# Side-chain replacements in a nanobody designed against a DUF5818 domain-containing protein

Target, a DUF5818 domain-containing protein from Sphingomonadaceae: MTENKSALPSPCEAVGTLIFKDHCYALRSDDGAEMWLELDRVPTHLIDHAVRVEGALYSQKLICVDRIGPVN

Starting nanobody (VHH), numbered sequentially along the chain: QVQLVESGGGLVQAGGSLRLSCAASGFTVGSYLMAWYRQAPGKEREWVAAIFGRRGTTRYADSVKGRFTISRDNAKNTVYLQMNSLKPEDTAVYYCNVNLSPSSPGEDNYWGQGTQVTVSA

Co-folded model of the target and the binder:
């Protein structure tokens, strides 16, 4: 039933472009793969810019974000 | 196999309330982005609300903020939309949606068949 028995939240660091898509936010990696971002606070000035994201990865498709900021 | 089944629609007078349900199978609602959309006759499908992942972070369209509440029950694998202070402009078919990946256009994006909400003046 649930997928989270073997998939305890994994610590995750990732870099990509912060994009706004379908009224939500995602991280687009250089290879074109995209992951949803669960953000409590959205850094709107970083939309379409490179960001570093730290948090927990769920189901390989969603990062529950703890910290987000510019790469530089 | 991913399936979404909406229920709870109906006819209601302006100012009234309805609660929509979306029963999901084939995936765990608490692990993905779940959303409600709506489509009125002759209009484009419009995003209404979303609920995320583990923390259950929610987002709402401006037109429904303060009136609609998205929630979920992970034990029942079900997402809800509580609609209060309904207006005739809320008349539409309401669709439940799961987006397993933000990739487009070949993303794993699934829709239910919809439930009709009609709000009379």
């Amino acid at each position: 039933m649930t997928e989270n028995k073997s998939a305890l939240p994994s610590p995750c660091e990732a870099v990509g472009t912060l994009i706004f898509k379908d009224h939500c936010y995602a991280l687009r990696s250089d290879d074109g793969a995209e992951m949803w971002l669960e953000l409590d606070r959205v850094p709107t000035h970083l939309i379409d810019h490179a960001v570093r994201v730290e948090g927990a990865l769920y189901s390989q498709k969603l990062i529950c974000v703890d910290r987000i900021g510019p790469v530089n | 196999q991913v399936q979404l089944v909406e229920s709870g629609g109906g006819l209601v007078q302006a100012g009234g309330s309805l609660r929509l349900s979306c029963a999901a199978s084939g995936f765990t609602v608490g692990s993905y982005l779940m959303a409600w959309y709506r489509q009125a006759p002759g209009k484009e499908r419009e995003w209404v609300a979303a609920i995320f992942g583990r923390r259950g972070t929610t987002r709402y369209a401006d037109s429904v903020k303060g009136r609609f509440t998205i929630s979920r029950d992970n034990a029942k694998n079900t997402v809800y939309l509580q609609m209060n202070s309904l207006k005739p402009e809320d008349t539409a078919v309401y669709y439940c949606n799961v987006n397993l990946s933000p990739s487009s256009p070949g993303e794993d994006n699934y829709w239910g068949q919809g439930t009709q909400v009609t709000v009379s003046a």

All structures and effects on binding were computed predictions, and none was measured.

## 1. Ser31Phe and Pro102Arg

Following Ser31Phe (CDR1) and Pro102Arg (CDR3), the binder was predicted to bind much more weakly than the starting design, which remained the reference. Ser31 had only grazed the target, whereas Pro102 had nestled against target Ala26, Glu34, Met35 and Trp36 and hydrogen-bonded through its backbone to Lys21. The variant could not be placed reliably, so its contacts offered no explanation.

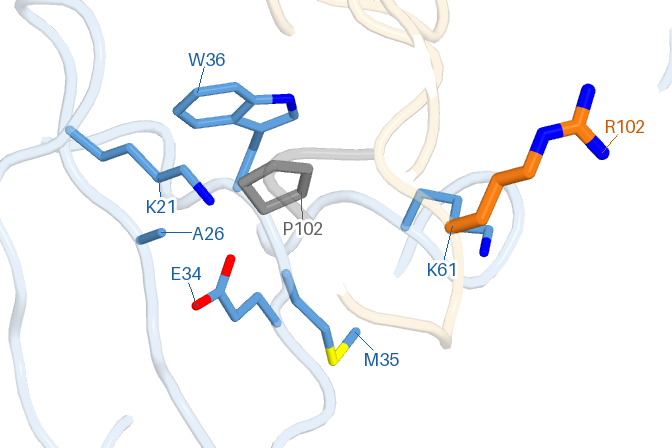
Pro102Arg laid onto the earlier design's pose near target Lys21, Glu34, Met35 and Trp36, with the old side chain gray, the new one orange and target residues blue. Throughout, dashed lines are the polar contacts of just the one model drawn; only those that persist from model to model count as bonds in the text.

## 2. Phe52Val and Ser101Asn

For predicted binding, Phe52Val (CDR2) with Ser101Asn (CDR3) was beneficial, and this design became the reference. Val52 kept the contact with target Glu38 but gave up Cys24, while Asn101 lay against target Lys61 as serine had. Binder Ser31 gained a backbone hydrogen bond to target Ser59. The smaller valine may have let the loops settle more closely, although neither replacement was tested alone.

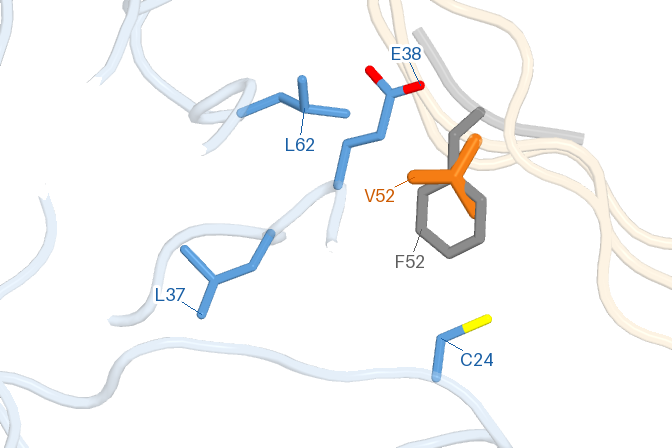
Phe52Val beside target Cys24, Leu37, Glu38 and Leu62.

## 3. Arg54Met and Pro105Ser

The modelled effect of Arg54Met (CDR2) with Pro105Ser (CDR3) was favorable, and both were carried into the reference. Like arginine, Met54 rested on target Tyr58 and hydrogen-bonded through its backbone to Glu38. Position 105 made no lasting target contact in either form. An uncharged, flexible side chain may suit the tyrosine ring, but the unchanged contacts did not explain the gain.

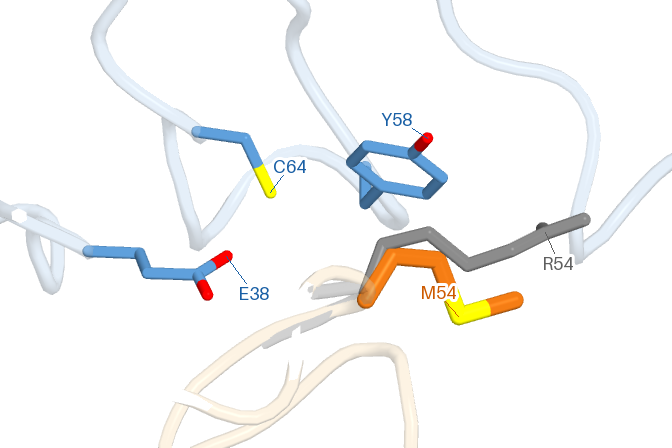
Arg54Met near target Glu38, Tyr58 and Cys64.

## 4. Leu33Tyr and Asn101Leu

After Leu33Tyr (CDR1) and Asn101Leu, predicted binding was far weaker than for the reference. Tyr33 preserved leucine's contacts with target Cys24 and Trp36 and added a hydrogen bond to the Asp22 backbone. Leu101 still met target Lys61, but binder Ser31 lost its bond to target Ser59. A rigid ring at 33 or a nonpolar group beside the lysine could have been responsible.

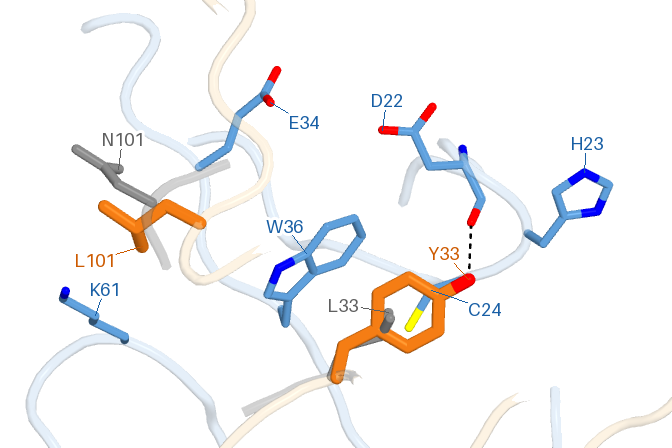
Leu33Tyr and Asn101Leu with target Asp22, Cys24, Trp36 and Lys61.

## 5. Gly56Thr and Leu100Phe

Gly56Thr (CDR2) with Leu100Phe (CDR3) was predicted to harm binding and was not retained. Thr56 maintained the backbone hydrogen bond to target Glu38, and position 100 stayed peripheral. However, binder Arg55 lost its salt bridge to Glu38 and its bond to that residue's backbone. Glycine permits backbone angles that threonine resists, so the replacement may have displaced the neighboring arginine.

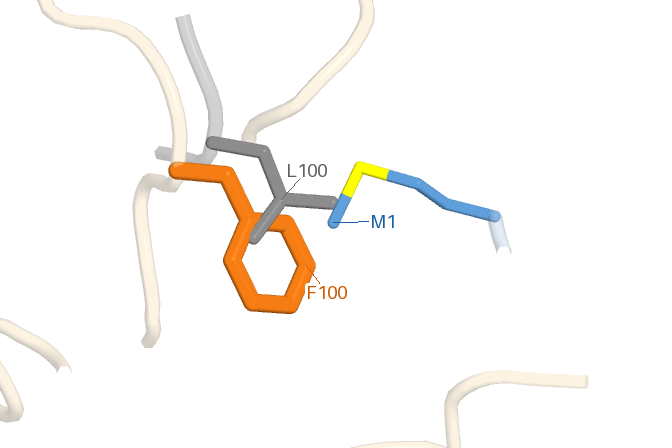
Leu100Phe, shown with target Met1.

## 6. Leu33Val and Val52Ala

The computed effect of Leu33Val with Val52Ala was strongly detrimental, leaving the reference unchanged. Val33 reached target Cys24 but no longer Trp36, while Ala52 still touched target Glu38. Binder Arg55 again lost its salt bridge and side-chain hydrogen bond to Glu38. Shortening both side chains probably left the interface underfilled.

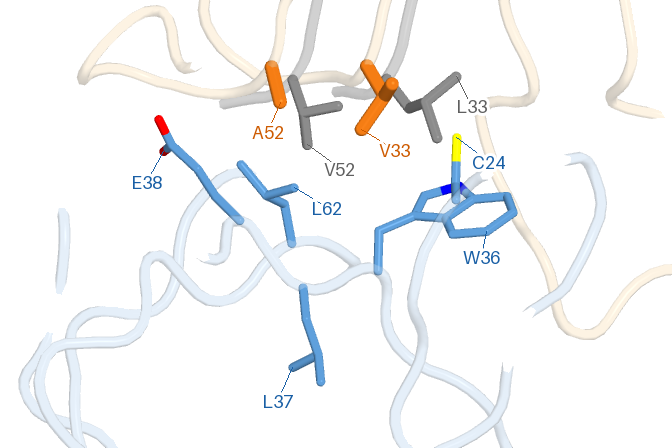
Leu33Val and Val52Ala near target Cys24, Trp36 and Glu38.

## 7. Leu33Phe and Leu100Tyr

Following Leu33Phe and Leu100Tyr, the binder was expected to bind much more weakly, and the reference was kept. Phe33 covered target Cys24 and Trp36 as leucine had, and Tyr100 merely brushed the target. Binder Ser31 lost its bond to target Ser59, and binder Arg55 its salt bridge to target Glu38. The added rings may have disturbed the fit without contributing firm new contacts.

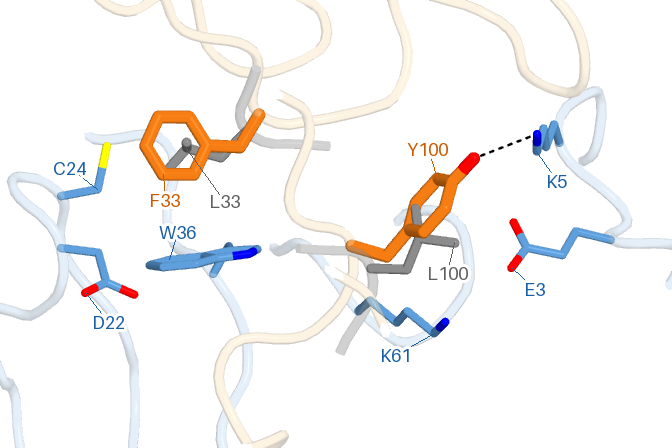
Leu33Phe and Leu100Tyr with target Glu3, Cys24, Trp36 and Lys61.

## 8. Arg55Lys and Asn99Asp

For predicted binding, Arg55Lys (CDR2) with Asn99Asp (CDR3) was very harmful, and both were discarded. Arg55 had formed salt bridges with target Glu38, Asp40 and Asp66 and hydrogen bonds to the Glu38 and Val65 backbones. Of these, lysine kept only the Asp40 bridge, presumably because its amine cannot span partners as a guanidinium group can. Asp99 still engaged target Trp36 but brought a negative charge close to Asp22.

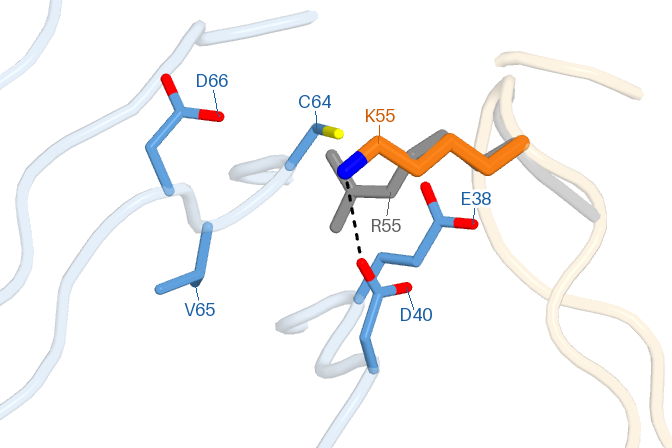
Arg55Lys among target Glu38, Asp40, Val65 and Asp66.

## 9. Leu100Ile and Ser103Thr

Leu100Ile with Ser103Thr (CDR3) was about neutral for modelled binding, so the reference stood. Ile100, like leucine, made only glancing contact, and Thr103 reproduced serine's hydrogen bond to the backbone of target Glu34. Both replacements conserved the side-chain chemistry, consistent with the lack of effect.

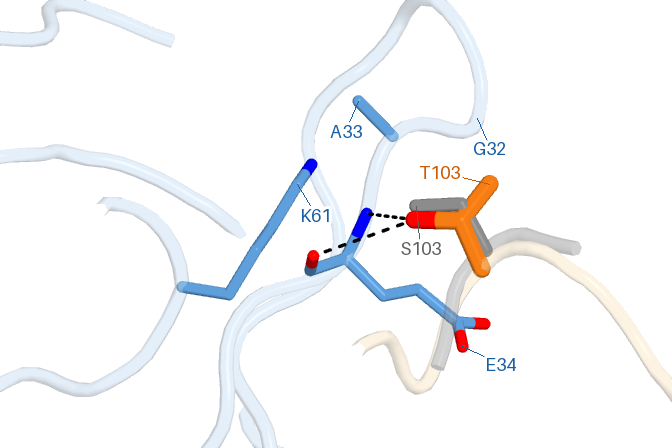
Ser103Thr beside target Gly32, Ala33 and Glu34.

## 10. Gly56Pro and Thr57Ala

With Gly56Pro and Thr57Ala in CDR2, predicted binding fell far below that of the reference. Both positions lost their backbone hydrogen bonds to target Glu38, and the bonds from the Thr57 hydroxyl to target Glu38 and Asp40 disappeared. Proline lacks a backbone amide hydrogen and alanine a hydroxyl, so the pair probably dismantled much of the network around these acids.

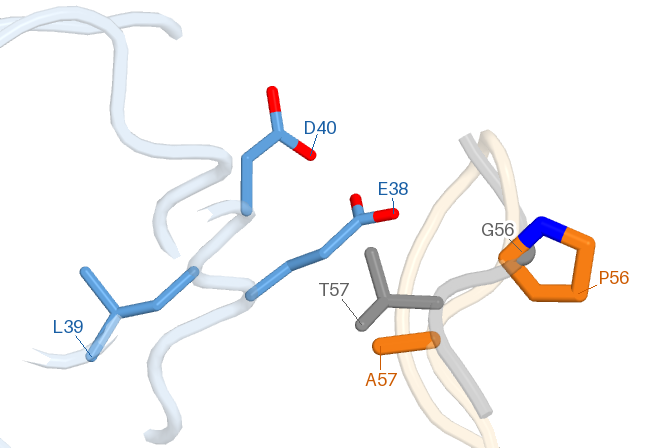
Gly56Pro and Thr57Ala near target Glu38, Leu39 and Asp40.

## 11. Ser31Ile and Met54Arg

Ser31Ile with Met54Arg was unfavorable for computed binding and was not adopted. Ile31 exchanged the backbone hydrogen bond to target Ser59 for contact with Tyr58. Arg54 matched methionine's contacts, but binder Arg55 lost its contact with target Cys64 and its bond to the Glu38 backbone. The result agreed with design 3 in suggesting a preference for methionine at 54, without isolating it.

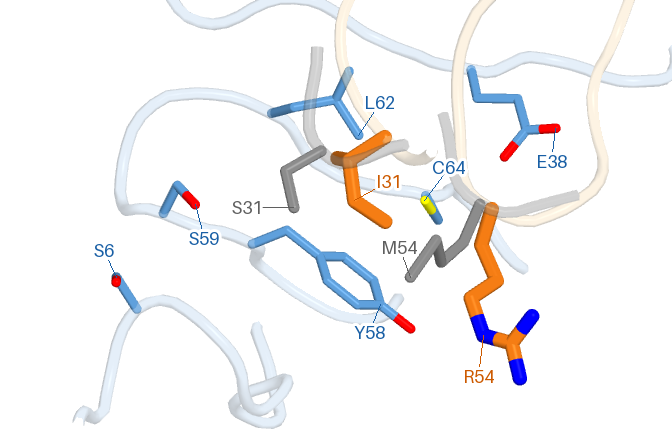
Ser31Ile and Met54Arg with target Glu38, Tyr58 and Ser59.

## 12. Leu33Arg and Leu100Ile

The predicted effect of Leu33Arg with Leu100Ile was beneficial, making this design the reference. Arg33 retained the contacts with target Cys24 and Trp36, lay against Asp22 and hydrogen-bonded to its backbone. Ile100 remained peripheral and had been part of a neutral pair in design 9, so arginine was the likelier contributor. Tyr33 had made the same hydrogen bond in design 4, suggesting that flexibility or positive charge near the aspartate also mattered.

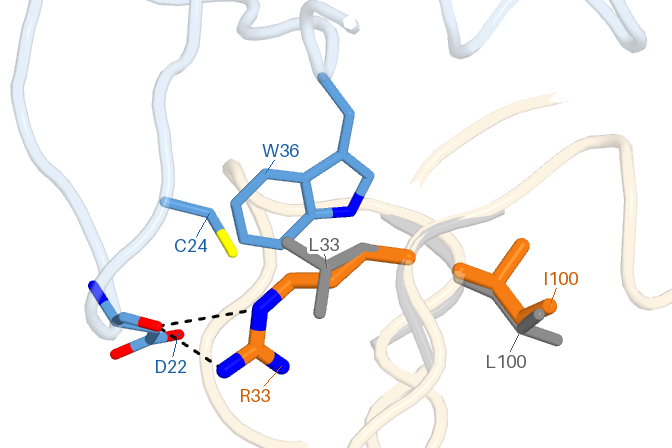
Leu33Arg and Leu100Ile with target Asp22, Cys24 and Trp36.

## 13. Asn99Leu and Pro102Ile

Following Asn99Leu and Pro102Ile, modelled binding was much weaker, and neither was kept. The new side chains touched the same target residues as before, but the backbone hydrogen bonds from position 99 to target Trp36 and from position 102 to target Lys21 were lost. Proline's ring may have held CDR3 in the shape these bonds required.

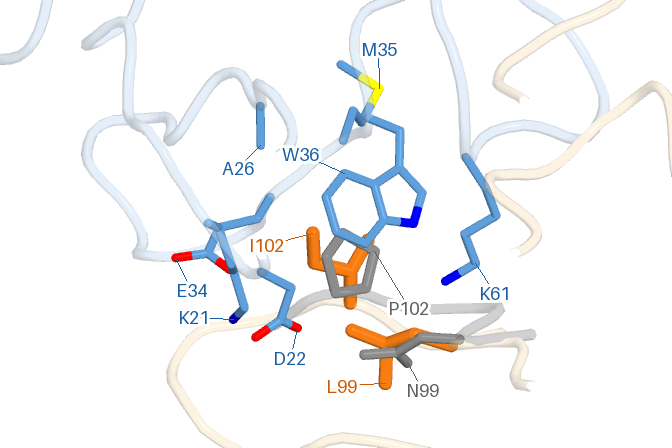
Asn99Leu and Pro102Ile near target Lys21, Glu34, Met35 and Trp36.

## 14. Arg33Gly and Gly56Trp

For predicted binding, Arg33Gly with Gly56Trp was severely harmful, and the reference was retained. Without a side chain, position 33 lost target Asp22, Cys24 and Trp36. Trp56 only skimmed target Glu38 and lacked glycine's backbone hydrogen bond to it. The pair probably emptied one site while crowding another.

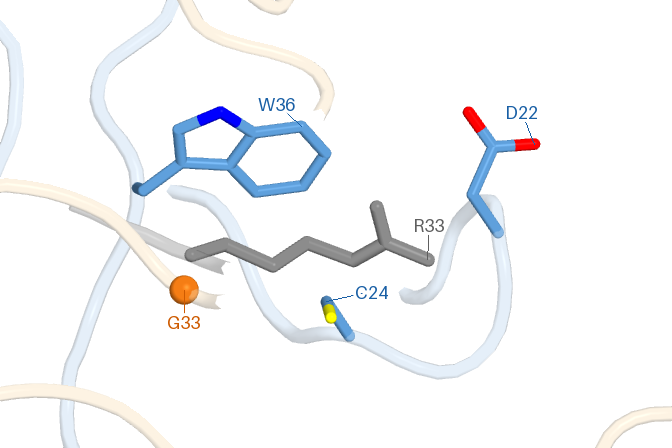
Arg33Gly beside target Asp22, Cys24 and Trp36.

## 15. Tyr32Trp and Asn99Val

Tyr32Trp (CDR1) with Asn99Val was detrimental to computed binding and was set aside. Trp32 extended tyrosine's contact with target Ser59 to Lys61, and Val99 preserved the interactions with target Trp36. Meanwhile, binder Asn101 lost its hydrogen bond to Lys61, and binder Arg33 no longer lay against target Asp22. The larger ring may have competed with Asn101 for the lysine.

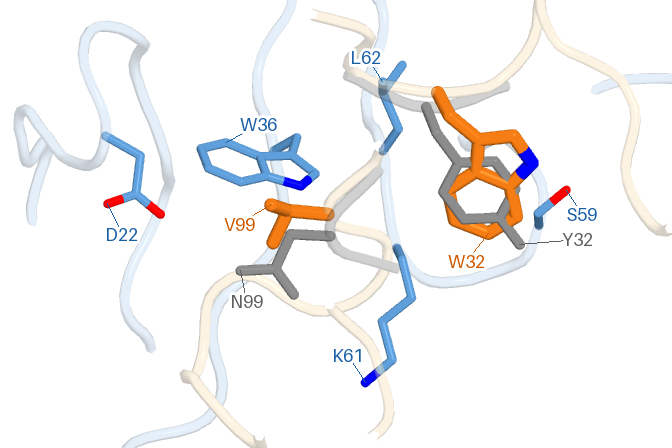
Tyr32Trp and Asn99Val with target Trp36, Ser59 and Lys61.

## 16. Gly53Lys and Gly56Thr

After Gly53Lys and Gly56Thr in CDR2, the binder was predicted to bind far more weakly than the reference. Gly53 had lightly touched target Glu38 and Leu62, and Gly56 had hydrogen-bonded to Glu38. No dependable binding arrangement emerged for the variant. Thr56 had accompanied a smaller loss in design 5, so Lys53 may have added strain, although the backgrounds differed.

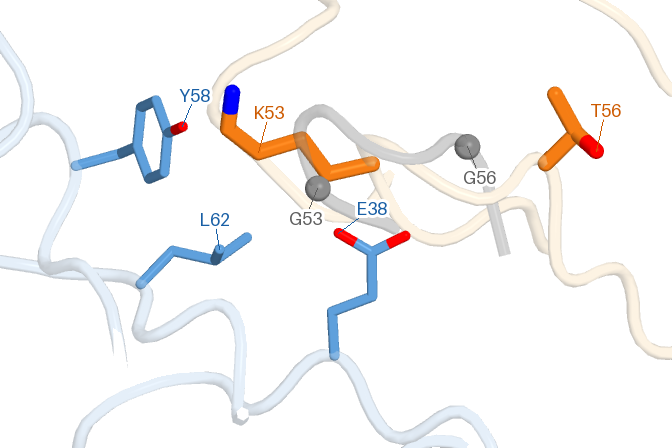
Gly53Lys and Gly56Thr near target Glu38, Tyr58 and Leu62.

## 17. Val52Phe and Asn101Ser

Val52Phe with Asn101Ser, a reversal of design 2, was very harmful to predicted binding and was not carried forward. Phe52 regained target Cys24, and Ser101 hydrogen-bonded to the target Glu34 backbone instead of Lys61. Binder Arg33 lost its packing against target Asp22, and binder Arg55 a bond to the target Glu38 backbone. The ring may have crowded these arginines, though the serine could also have contributed.

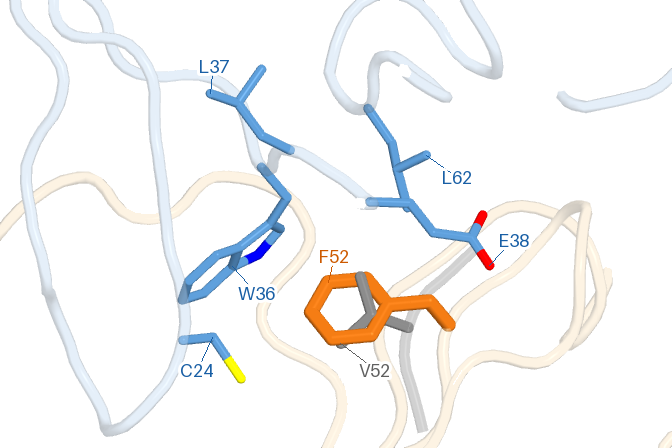
Val52Phe with target Cys24, Trp36, Glu38 and Leu62.

## 18. Thr57His and Asn99Ile

The modelled effect of Thr57His with Asn99Ile was unfavorable, so the reference stood. His57 lay along target Glu38, Leu39 and Asp40 and kept its backbone hydrogen bond, but lacked threonine's side-chain bonds to the acids. Ile99 retained target Trp36 and added contact with Asp22, while binder Asn101 lost its bond to target Lys61. Extra packing apparently did not compensate for the missing polar interactions.

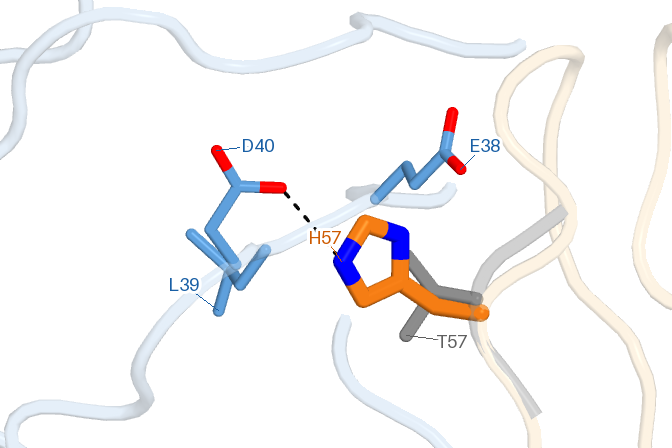
Thr57His beside target Glu38, Leu39 and Asp40.

## 19. Arg55Tyr and Asn99Gln

Following Arg55Tyr and Asn99Gln, predicted binding was much weaker, and neither replacement was adopted. Tyr55 kept only its packing and backbone hydrogen bond with target Glu38, forfeiting the salt bridges to Glu38, Asp40 and Asp66. Gln99 held on to target Trp36 and gained a hydrogen bond to Asp22. Removing the positive charge from the acidic cluster probably outweighed that addition.

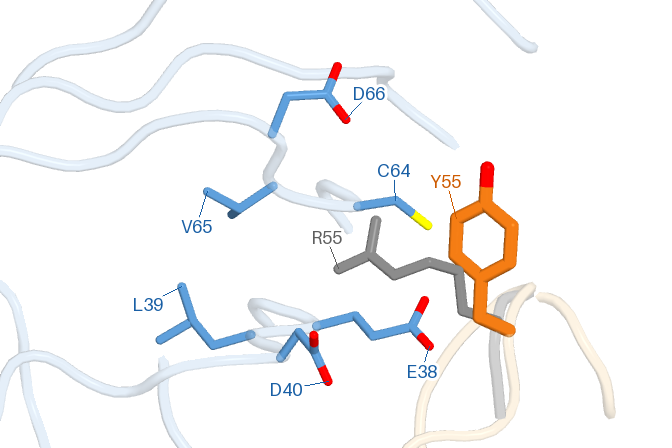
Arg55Tyr among target Glu38, Asp40, Cys64 and Asp66.

## The resulting design and the target's preferences

Design 12 was the best overall, carrying Leu33Arg, Phe52Val, Arg54Met, Leu100Ile, Ser101Asn and Pro105Ser. Its interface was modelled with confidence, and it was predicted to bind far more strongly than the starting nanobody.

Final sequence: QVQLVESGGGLVQAGGSLRLSCAASGFTVGSYRMAWYRQAPGKEREWVAAIVGMRGTTRYADSVKGRFTISRDNAKNTVYLQMNSLKPEDTAVYYCNVNINPSSSGEDNYWGQGTQVTVSA

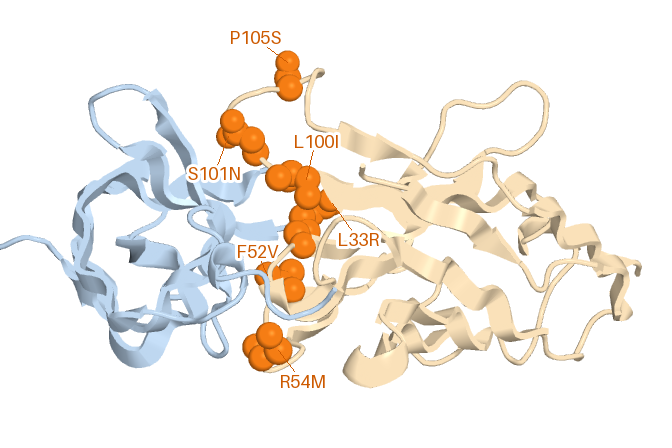
The final complex, with the target pale blue, the binder pale orange and side chains that differ from the start as orange spheres.

Because replacements came in pairs, preferences at single positions remained inferences. At the target's acidic cluster of Glu38, Asp40 and Asp66, the predictions favored Arg55 for its charge and hydrogen-bonding reach and Thr57 for its small hydroxyl-bearing side chain. They also favored glycines at binder positions 53 and 56, a compact valine at 52, and methionine at 54 against target Tyr58.

Around target Asp22, Cys24 and Trp36, the predictions favored a long, flexible, positive side chain at binder position 33. In CDR3, they favored Asn99 and Pro102, whose backbones bonded to target Trp36 and Lys21, and a polar Asn101 beside target Lys61. Conservative changes at binder positions 100 and 103 appeared to be tolerated.

The predictions argued against aromatic or shortened side chains at binder position 33, replacing Arg55 even with lysine, substituting the CDR2 glycines or Pro102, and placing a negative charge near target Asp22. Added bulk generally fared poorly when it came at the expense of existing hydrogen bonds and salt bridges.